# Design review: a nanobody against the chaperone modulator CbpM

The target is the chaperone modulator CbpM from Bacteroidota, possibly a single domain of it, and the binder is a 126-residue nanobody. All structures here are computed, and every change in binding is a prediction rather than a measurement.

Target sequence: MNQDELVALKILCTHYEVDMSFFSRLHELDLIEIYTEKQVDYVHRDKVGDIERMIRLHMELDINHEGIDTIFNLLDKIDRLESEVTSMRNKLRRYEEDL

Starting nanobody: DVQLVESGGGLVQAGGSLRVSCAASGRGISKYDLGWFRQAPGKEREFVAAITPLLGDTYYADSVKGRFTISRDSAKNTVYLQMNSLKPEDTAVYYCAAGLNLLGPRYRGGLYGSYWGQGTQVTVSS

Modelled complex:
């Protein structure tokens, strides 16, 4: 396992003053992937930014795990809809050229 | 409450360099993303650069990659933006920001709970 690509969850717990149970519940909702090796829990370094966002929503706005799940699902839907709009605009332009 | 005070703006020739600073203070400031946005006259405020609180990872808008460098002095809670190879299109008011999520693919700018400074003018003459 490449230690440079993984961040121990305990570091996040200490820095942000959150319990490990917060991360366990996010994992149950499939919001984060947790890797366990020798009884230590890790996340990928590339995912720390999203995890920090989830922590701040919880700590600053008192949003529970279900609320965080809803927010991230809505953000994913917005990203998909923006892609669909782009695709539809490209198709419309092509249709207009065929007229 | 979080307070952000920018300084270091001014007039500079194209191709030149300038460093702007943001003094950040407030409860919990060490836990926030810190970053820079800019707004040119008649345009929407746009993301420039940000730095994460724990890992110190940096992110840049494509238009400034390789030219601008963000850094943070955690002891002073001060974030810097070193701007090199400046172009006239970099002319804008530069705003320091602290917030819940200034970074990543889901960045939306002006996120709820974000704090903003008053801005500092950067003018790049041709």

Numbering runs sequentially along each chain and follows no antibody convention. All replacements are in the binder.

The starting design sits on a mostly helical surface, using all three binding loops. In CDR1, Lys31 rests on target Tyr16, forms a salt bridge with Glu17 and makes a backbone hydrogen bond to Arg56. Binder Asp33 pairs with that same arginine, although it lies near the like charge of target Glu52.

In CDR2, Pro53 touches target Glu52, Leu54 nestles against target Ile11, Leu12 and His15, and Leu55 lies on target Arg45 and Val48. Binder Asp57 adds a salt bridge to Arg45.

In CDR3, Leu100 covers target Arg56, Glu60 and Leu61, with a backbone hydrogen bond to the arginine. Binder Asn101 meets target Arg53, Tyr112 meets target Leu61, and Arg106 reaches target Leu75 and Asp76.

## The Arg56 and His15 surfaces

The first candidate, Tyr32Glu + Leu111Glu + Tyr112Leu, is about level with the start by the score. Binder Tyr32 only grazes target Arg56 and Glu60, whereas glutamate pairs with the former and brings a like charge near the latter. Position 111 has no lasting contact either way. Leu112 gives up target Leu61, and binder Arg106 leaves target Leu75. Gains and losses may cancel, and the starting design remains the current lead.

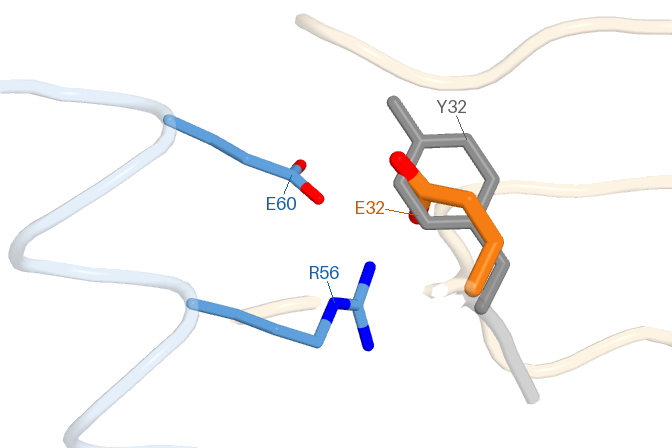
Tyr32Glu beside target Arg56 and Glu60, with the old side chain gray, the new one orange and target residues blue. The close-ups each come from a single predicted structure, whose polar contacts are dashed; the discussion ignores those that don't recur across predictions.

Leu54Ile is inferior by the score and is dropped. Leucine fits against target Ile11, Leu12 and His15, but the variant cannot be placed reliably. Since isoleucine is equally large and branches nearer the backbone, shape probably matters here.

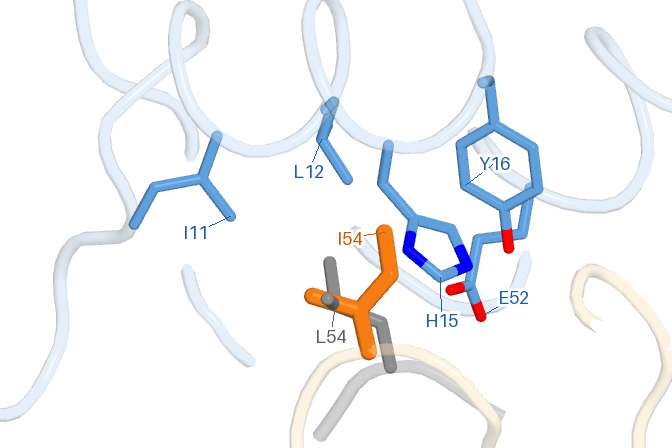
Leu54Ile with target Ile11, Leu12, His15, Tyr16 and Glu52.

Leu54Phe also proves inferior to the current lead and is not kept. There is no dependable pose to compare with leucine's packing, though a larger, rigid ring may suit this patch less well.

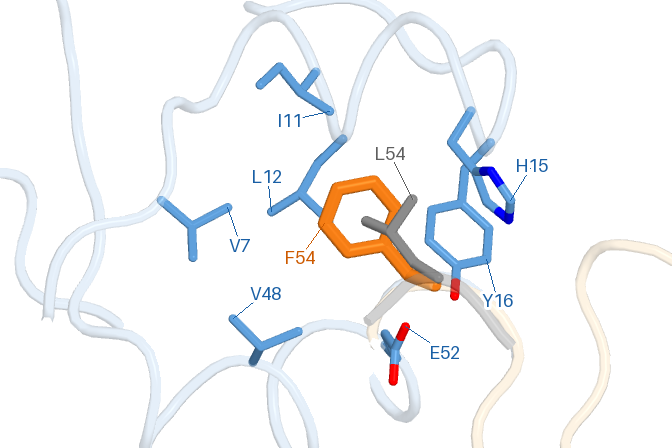
Leu54Phe among target residues including Ile11, Leu12 and His15.

## CDR3 and its neighboring loops

Gly56Asp + Pro105Phe leaves the score essentially unchanged. Binder position 56 makes no steady contact before or after. Unlike proline, Phe105 settles against target Arg53, Leu57, Phe72 and Leu75. Binder Gly104 gains a backbone hydrogen bond to target Arg53, and Arg108 a salt bridge to target Glu82. However, Arg106 loses target Leu75 and Tyr112 loses target Leu61, so the loop seems to trade contacts. The current lead stands.

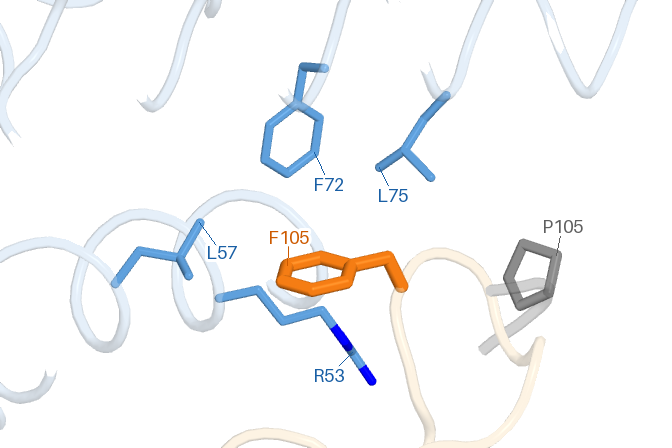
Pro105Phe with target Arg53, Leu57, Phe72 and Leu75, the old binder laid onto the new pose.

With Lys31Ile + Pro53Tyr + Leu100Tyr, the design is inferior by the score and is set aside. Its pose is uncertain. Isoleucine cannot reproduce lysine's salt bridge to target Glu17, and the tyrosines add bulk where the binder already meets target Glu52, Arg56, Glu60 and Leu61. Any of these could contribute.

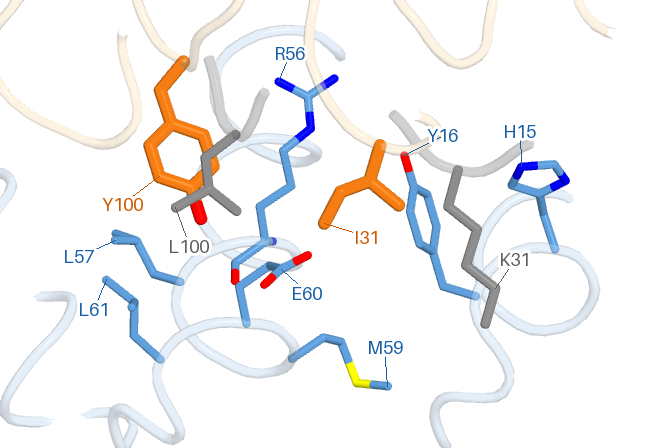
Leu100Tyr and Lys31Ile near target Tyr16, Arg56, Glu60 and Leu61.

Tyr107Trp + Gly110Tyr is superior by the score and becomes the current lead. Neither original residue holds a target contact. Trp107 merely brushes target Arg53 and Tyr110 finds no stable partner, so their contacts do not explain the gain.

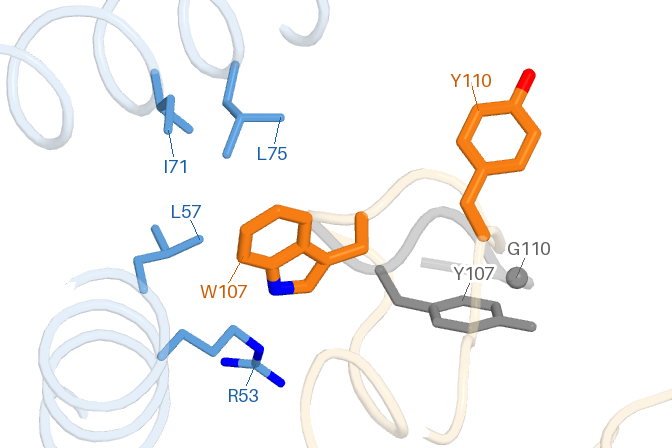
Tyr107Trp and Gly110Tyr with target Arg53, Leu57, Ile71 and Leu75.

Against this new lead, Tyr32Arg + Leu55Thr + Gly99Ser is far inferior and is discarded. In the lead, Tyr32 touches and hydrogen-bonds to target Glu60, Leu55 lies on target Arg45 and Val48, and Gly99 skims target Arg56. The candidate has no trustworthy pose. A shorter, more polar threonine could forfeit leucine's packing, but its effect is not isolated.

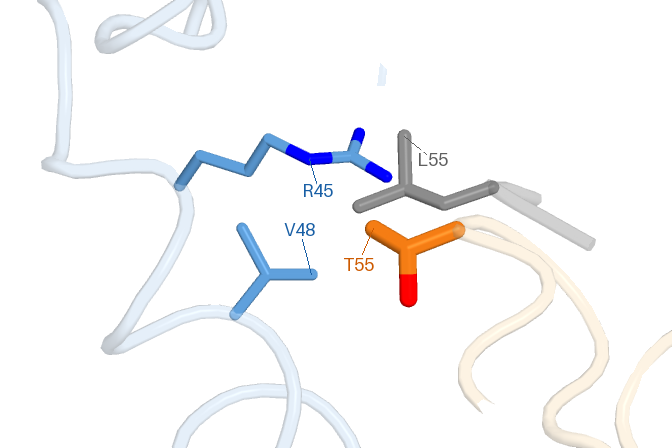
Leu55Thr beside target Arg45 and Val48.

By the score, Ser30Leu + Asp33Trp + Arg108Tyr is inferior, leaving the lead unchanged. Position 30 loses its backbone hydrogen bond to target His15. Trp33 leans on target Gly49 and Arg53 and hydrogen-bonds to Glu52, removing a like-charge pairing but also the Arg56 salt bridge. Tyr108 retains none of arginine's contacts: a hydrogen bond to the target Leu75 backbone, packing on Ile78 and Glu82, and salt bridges with Asp79 and Glu82. These losses plausibly outweigh the new packing.

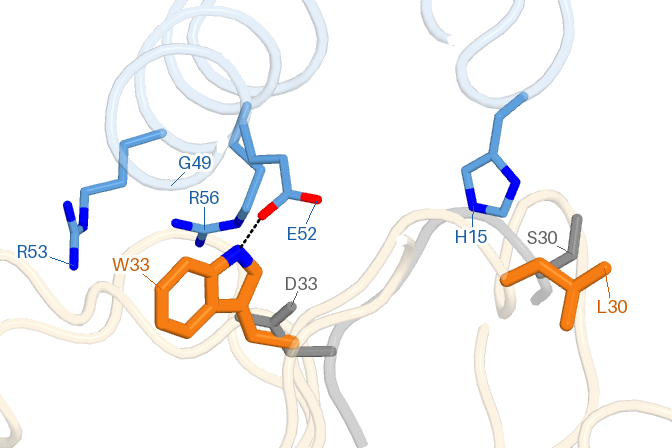
Asp33Trp and Ser30Leu with target His15, Gly49, Glu52, Arg53 and Arg56.

Asp33Ile + Leu54Met comes out far inferior by the score and goes no further. Its placement is unresolved. Isoleucine removes the charge that pairs with target Arg56, while flexible methionine replaces a leucine seated against target Ile11, Leu12, His15 and Tyr16. Two attachment points may be disturbed at once.

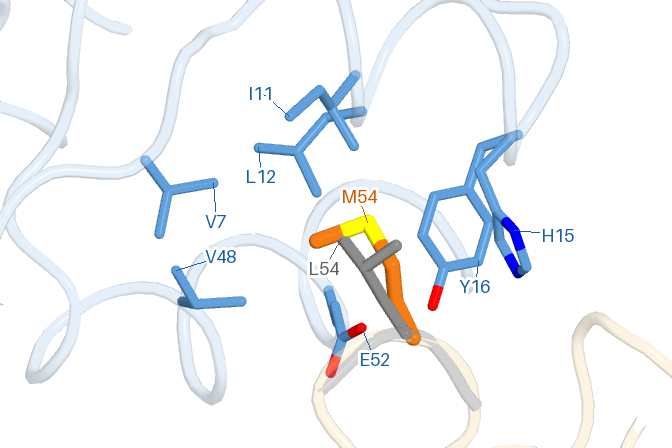
Leu54Met among target residues including Ile11, Leu12, His15 and Tyr16.

## Around Glu82, Glu17 and Glu60

The candidate Gly28Asn + Trp107Tyr + Gly109Arg is superior by the score and is carried forward. Arg109 forms a salt bridge with target Glu82, where glycine has no contact. Position 28 stays unengaged, and the restored Tyr107 drops tryptophan's light touch on target Arg53. Elsewhere, binder Arg27 pairs with target Glu60, Leu54 gains a backbone hydrogen bond to target Glu52, and Asn101 meets target Arg53. The added positive charge suits the acidic patch, but cannot take sole credit.

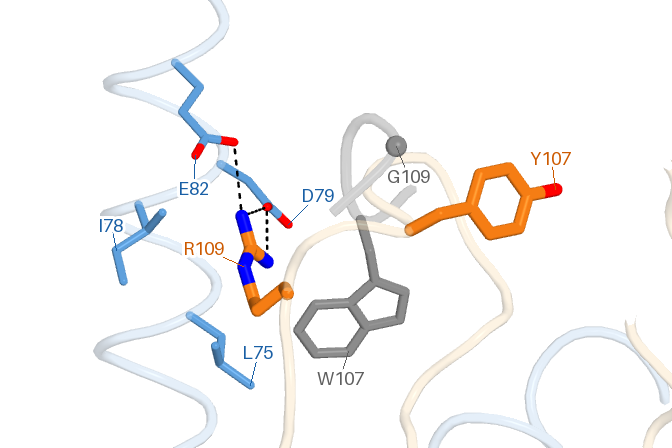
Trp107Tyr and Gly109Arg with target Leu75, Ile78, Asp79 and Glu82, the old binder laid onto the new pose.

Lys31Ser, made alone, is inferior by the score. Serine still touches target Tyr16 and makes a backbone hydrogen bond to Arg56, but the Glu17 salt bridge disappears. So do the bonds from binder Arg27 and Tyr32 to target Glu60, and from Ser30 to target His15. Lysine is retained, and its reach and charge probably help seat the whole of CDR1.

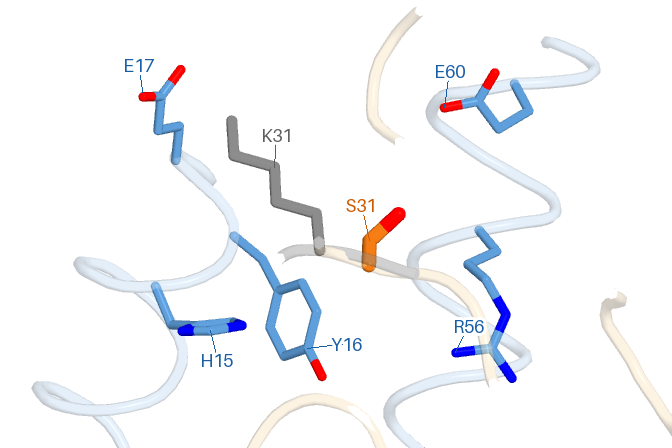
Lys31Ser with target His15, Tyr16, Glu17, Arg56 and Glu60.

Gly99Phe + Pro105Phe + Ser114Val gives a design superior by the score, which takes over as the current lead. None of the new side chains holds a target contact, including Phe105, which does in the earlier Gly56Asp candidate. Of the old residues, only Gly99 even grazes the target. Binder Lys31 gains packing on target Glu17 and a backbone hydrogen bond to Arg56, and Leu100 picks up target Glu60 as binder Arg27 and Tyr32 release it. The benefit may be indirect, through loop shape.

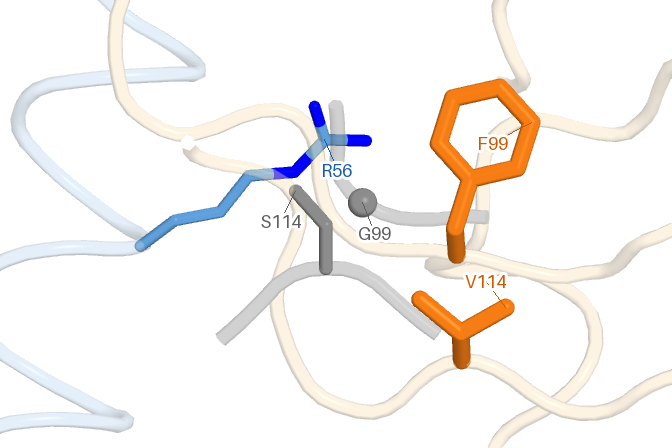
Gly99Phe and Ser114Val with target Arg56.

## The CDR2 patch and the edge of CDR3

Ser30Asp + Asp33Gln + Leu55Trp is far inferior by the score and is not adopted. In the lead, Ser30 makes a backbone hydrogen bond to target His15, Asp33 pairs with target Arg56, and Leu55 fits against target Val7, Arg45 and Val48. Without a reliable pose, lost charge pairing and crowding by tryptophan remain only possible causes.

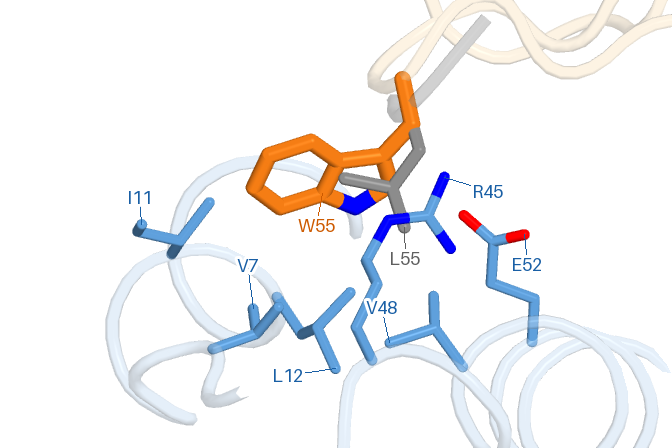
Leu55Trp near target residues including Val7, Arg45 and Val48.

For Pro53Thr + Leu54Asn + Asp57Tyr, the result is again far inferior, and the lead holds. The candidate cannot be positioned with confidence. Pro53 makes only glancing contacts, but asparagine brings a polar amide to leucine's place on target Ile11, Leu12, His15 and Tyr16, and tyrosine removes the charge facing target Arg45. Both look like chemical mismatches.

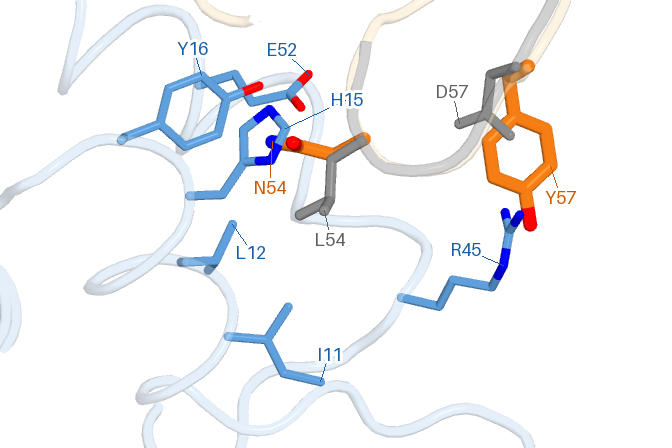
Leu54Asn and Asp57Tyr near target Ile11, Leu12, His15 and Arg45, the variant laid onto the earlier design's pose.

On its own, Arg108Trp is superior by the score and joins the current lead. By this stage Arg108 no longer holds its earlier target contacts, and tryptophan establishes none. The gain belongs to this replacement, but the contacts offer no reason for it.

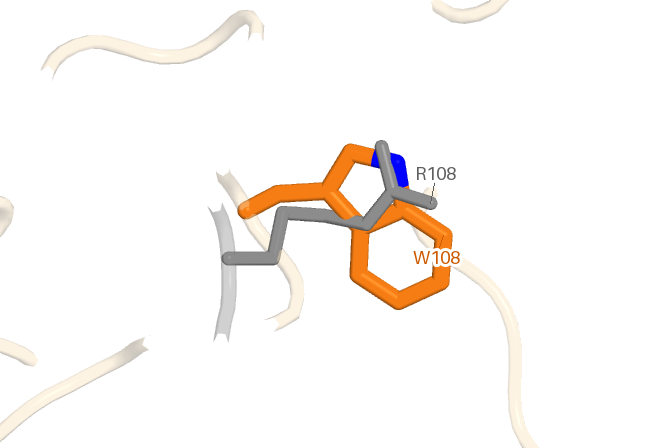
Arg108Trp, with no target residue close enough to be drawn.

Leu54Phe + Leu55Gly ranks far inferior by the score, so both leucines stay. Phe54 keeps target Ile11, Leu12 and His15, adds Val7 and Tyr16, and makes a backbone hydrogen bond to Glu52. Gly55, however, abandons leucine's packing on target Val7, Arg45 and Val48. That gap is a likely cost, although Leu54Phe is also inferior when tried alone. Touching more residues need not mean fitting better.

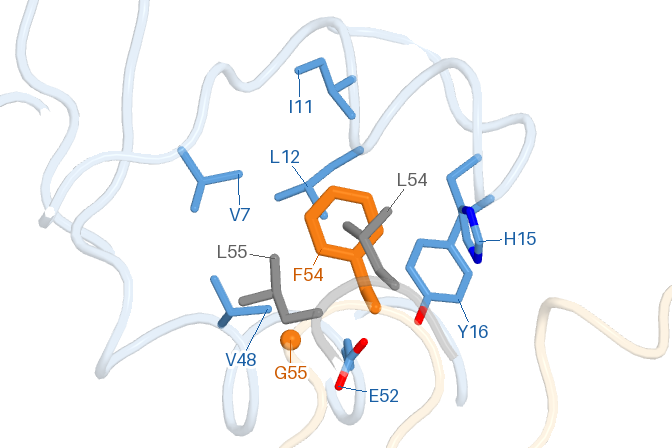
Leu54Phe and Leu55Gly near target Val7, Ile11, Leu12, His15 and Val48.

## The helix from Arg53 to Leu61

Leu102Phe + Gly104Asn + Tyr112Gln is far inferior to the current lead and is dropped. Phe102 preserves leucine's packing on target Arg56, Leu57 and Leu61 but lacks its backbone hydrogen bond to Arg53. Asn104 loses glycine's faint contact with that arginine, and Gln112 comes away from target Glu60 and Leu61. Together, the replacements appear to loosen CDR3 along this helix.

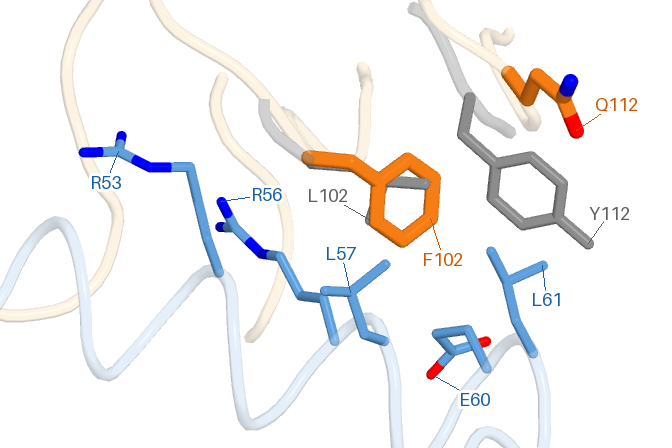
Leu102Phe and Tyr112Gln with target Arg53, Arg56, Leu57, Glu60 and Leu61.

The score also marks Leu100Ile + Asn101Leu + Tyr112Phe as far inferior, and it is not kept. Ile100 still covers target Arg56 and Glu60. Leu101 loses asparagine's backbone hydrogen bond to target Arg56 and only brushes it and Arg53. Phe112 holds target Leu61 but not Glu60, suggesting a role for the tyrosine hydroxyl, though the three effects cannot be separated.

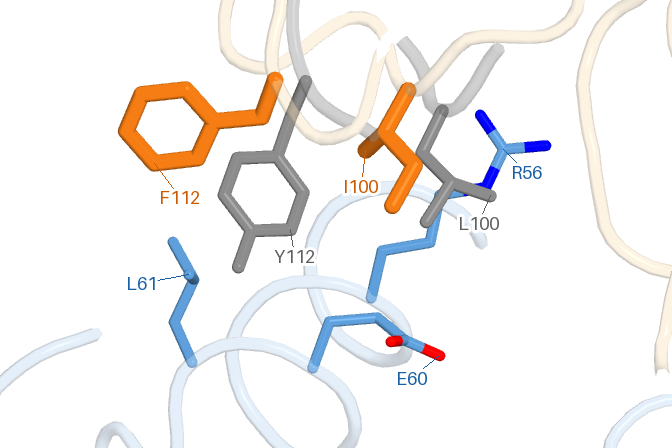
Leu100Ile and Tyr112Phe with target Arg56, Glu60 and Leu61.

Asp33Gln + Gly104Gln is far inferior by the score, and the lead is unchanged. Neither glutamine engages the target, so the salt bridge to Arg56 and the light contact with Arg53 vanish. Binder Pro53 gains packing on target Glu52, but Asn101 loses its backbone bond to target Arg56, and Leu102 leaves target Arg56 and Leu57. Aspartate may hold the arginine in place for CDR3, or glycine may permit a bend the loop needs.

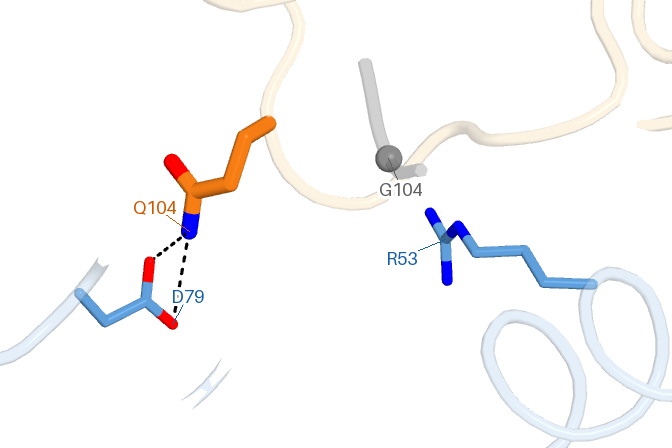
Gly104Gln with target Arg53 and Asp79.

## The whole interface

The best design overall is the lead established by Arg108Trp: DVQLVESGGGLVQAGGSLRVSCAASGRNISKYDLGWFRQAPGKEREFVAAITPLLGDTYYADSVKGRFTISRDSAKNTVYLQMNSLKPEDTAVYYCAAFLNLLGFRYWRYLYGVYWGQGTQVTVSS

It carries Gly28Asn + Gly99Phe + Pro105Phe + Arg108Trp + Gly109Arg + Gly110Tyr + Ser114Val and is far superior to the start by the score, with a moderately confident predicted interface. None of these residues holds a steady target contact in the final complex, even Arg109, so they may act by shaping the loops.

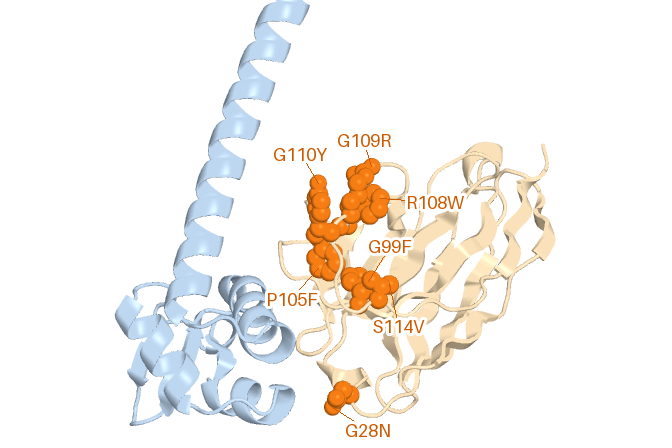
The final complex, with the target pale blue, the binder pale orange and side chains that differ from the start as orange spheres.

The predictions favor a binder that combines aliphatic packing with matched charges. In CDR2, that means Leu54 on target Ile11, Leu12 and His15, Leu55 on target Val7, Arg45 and Val48, and acidic Asp57 facing target Arg45. In CDR1, they favor a long, positive Lys31 for target Glu17 and a negative Asp33 for target Arg56, with Ser30 making a backbone hydrogen bond to target His15.

In CDR3, the favored design lays nonpolar Leu100 and Leu102 and aromatic Tyr112 across target Arg56, Leu57, Glu60 and Leu61, supported by backbone hydrogen bonds from binder Asn101 and Leu102. Farther along, Leu103 covers target Leu75, positive Arg106 pairs with target Asp79 and Glu82, and Tyr107 rests on target Ile78 while hydrogen-bonding to Asp79.

Single replacements argue directly against isoleucine or phenylalanine at binder position 54 and serine at 31. Combined replacements argue, less specifically, against neutralizing Asp33 or Asp57, resizing Leu55, enlarging Gly104 or altering positions 100 to 102. The predicted gains come from positions with little or no direct contact, mostly in CDR3, while the residues carrying the interface stay intact.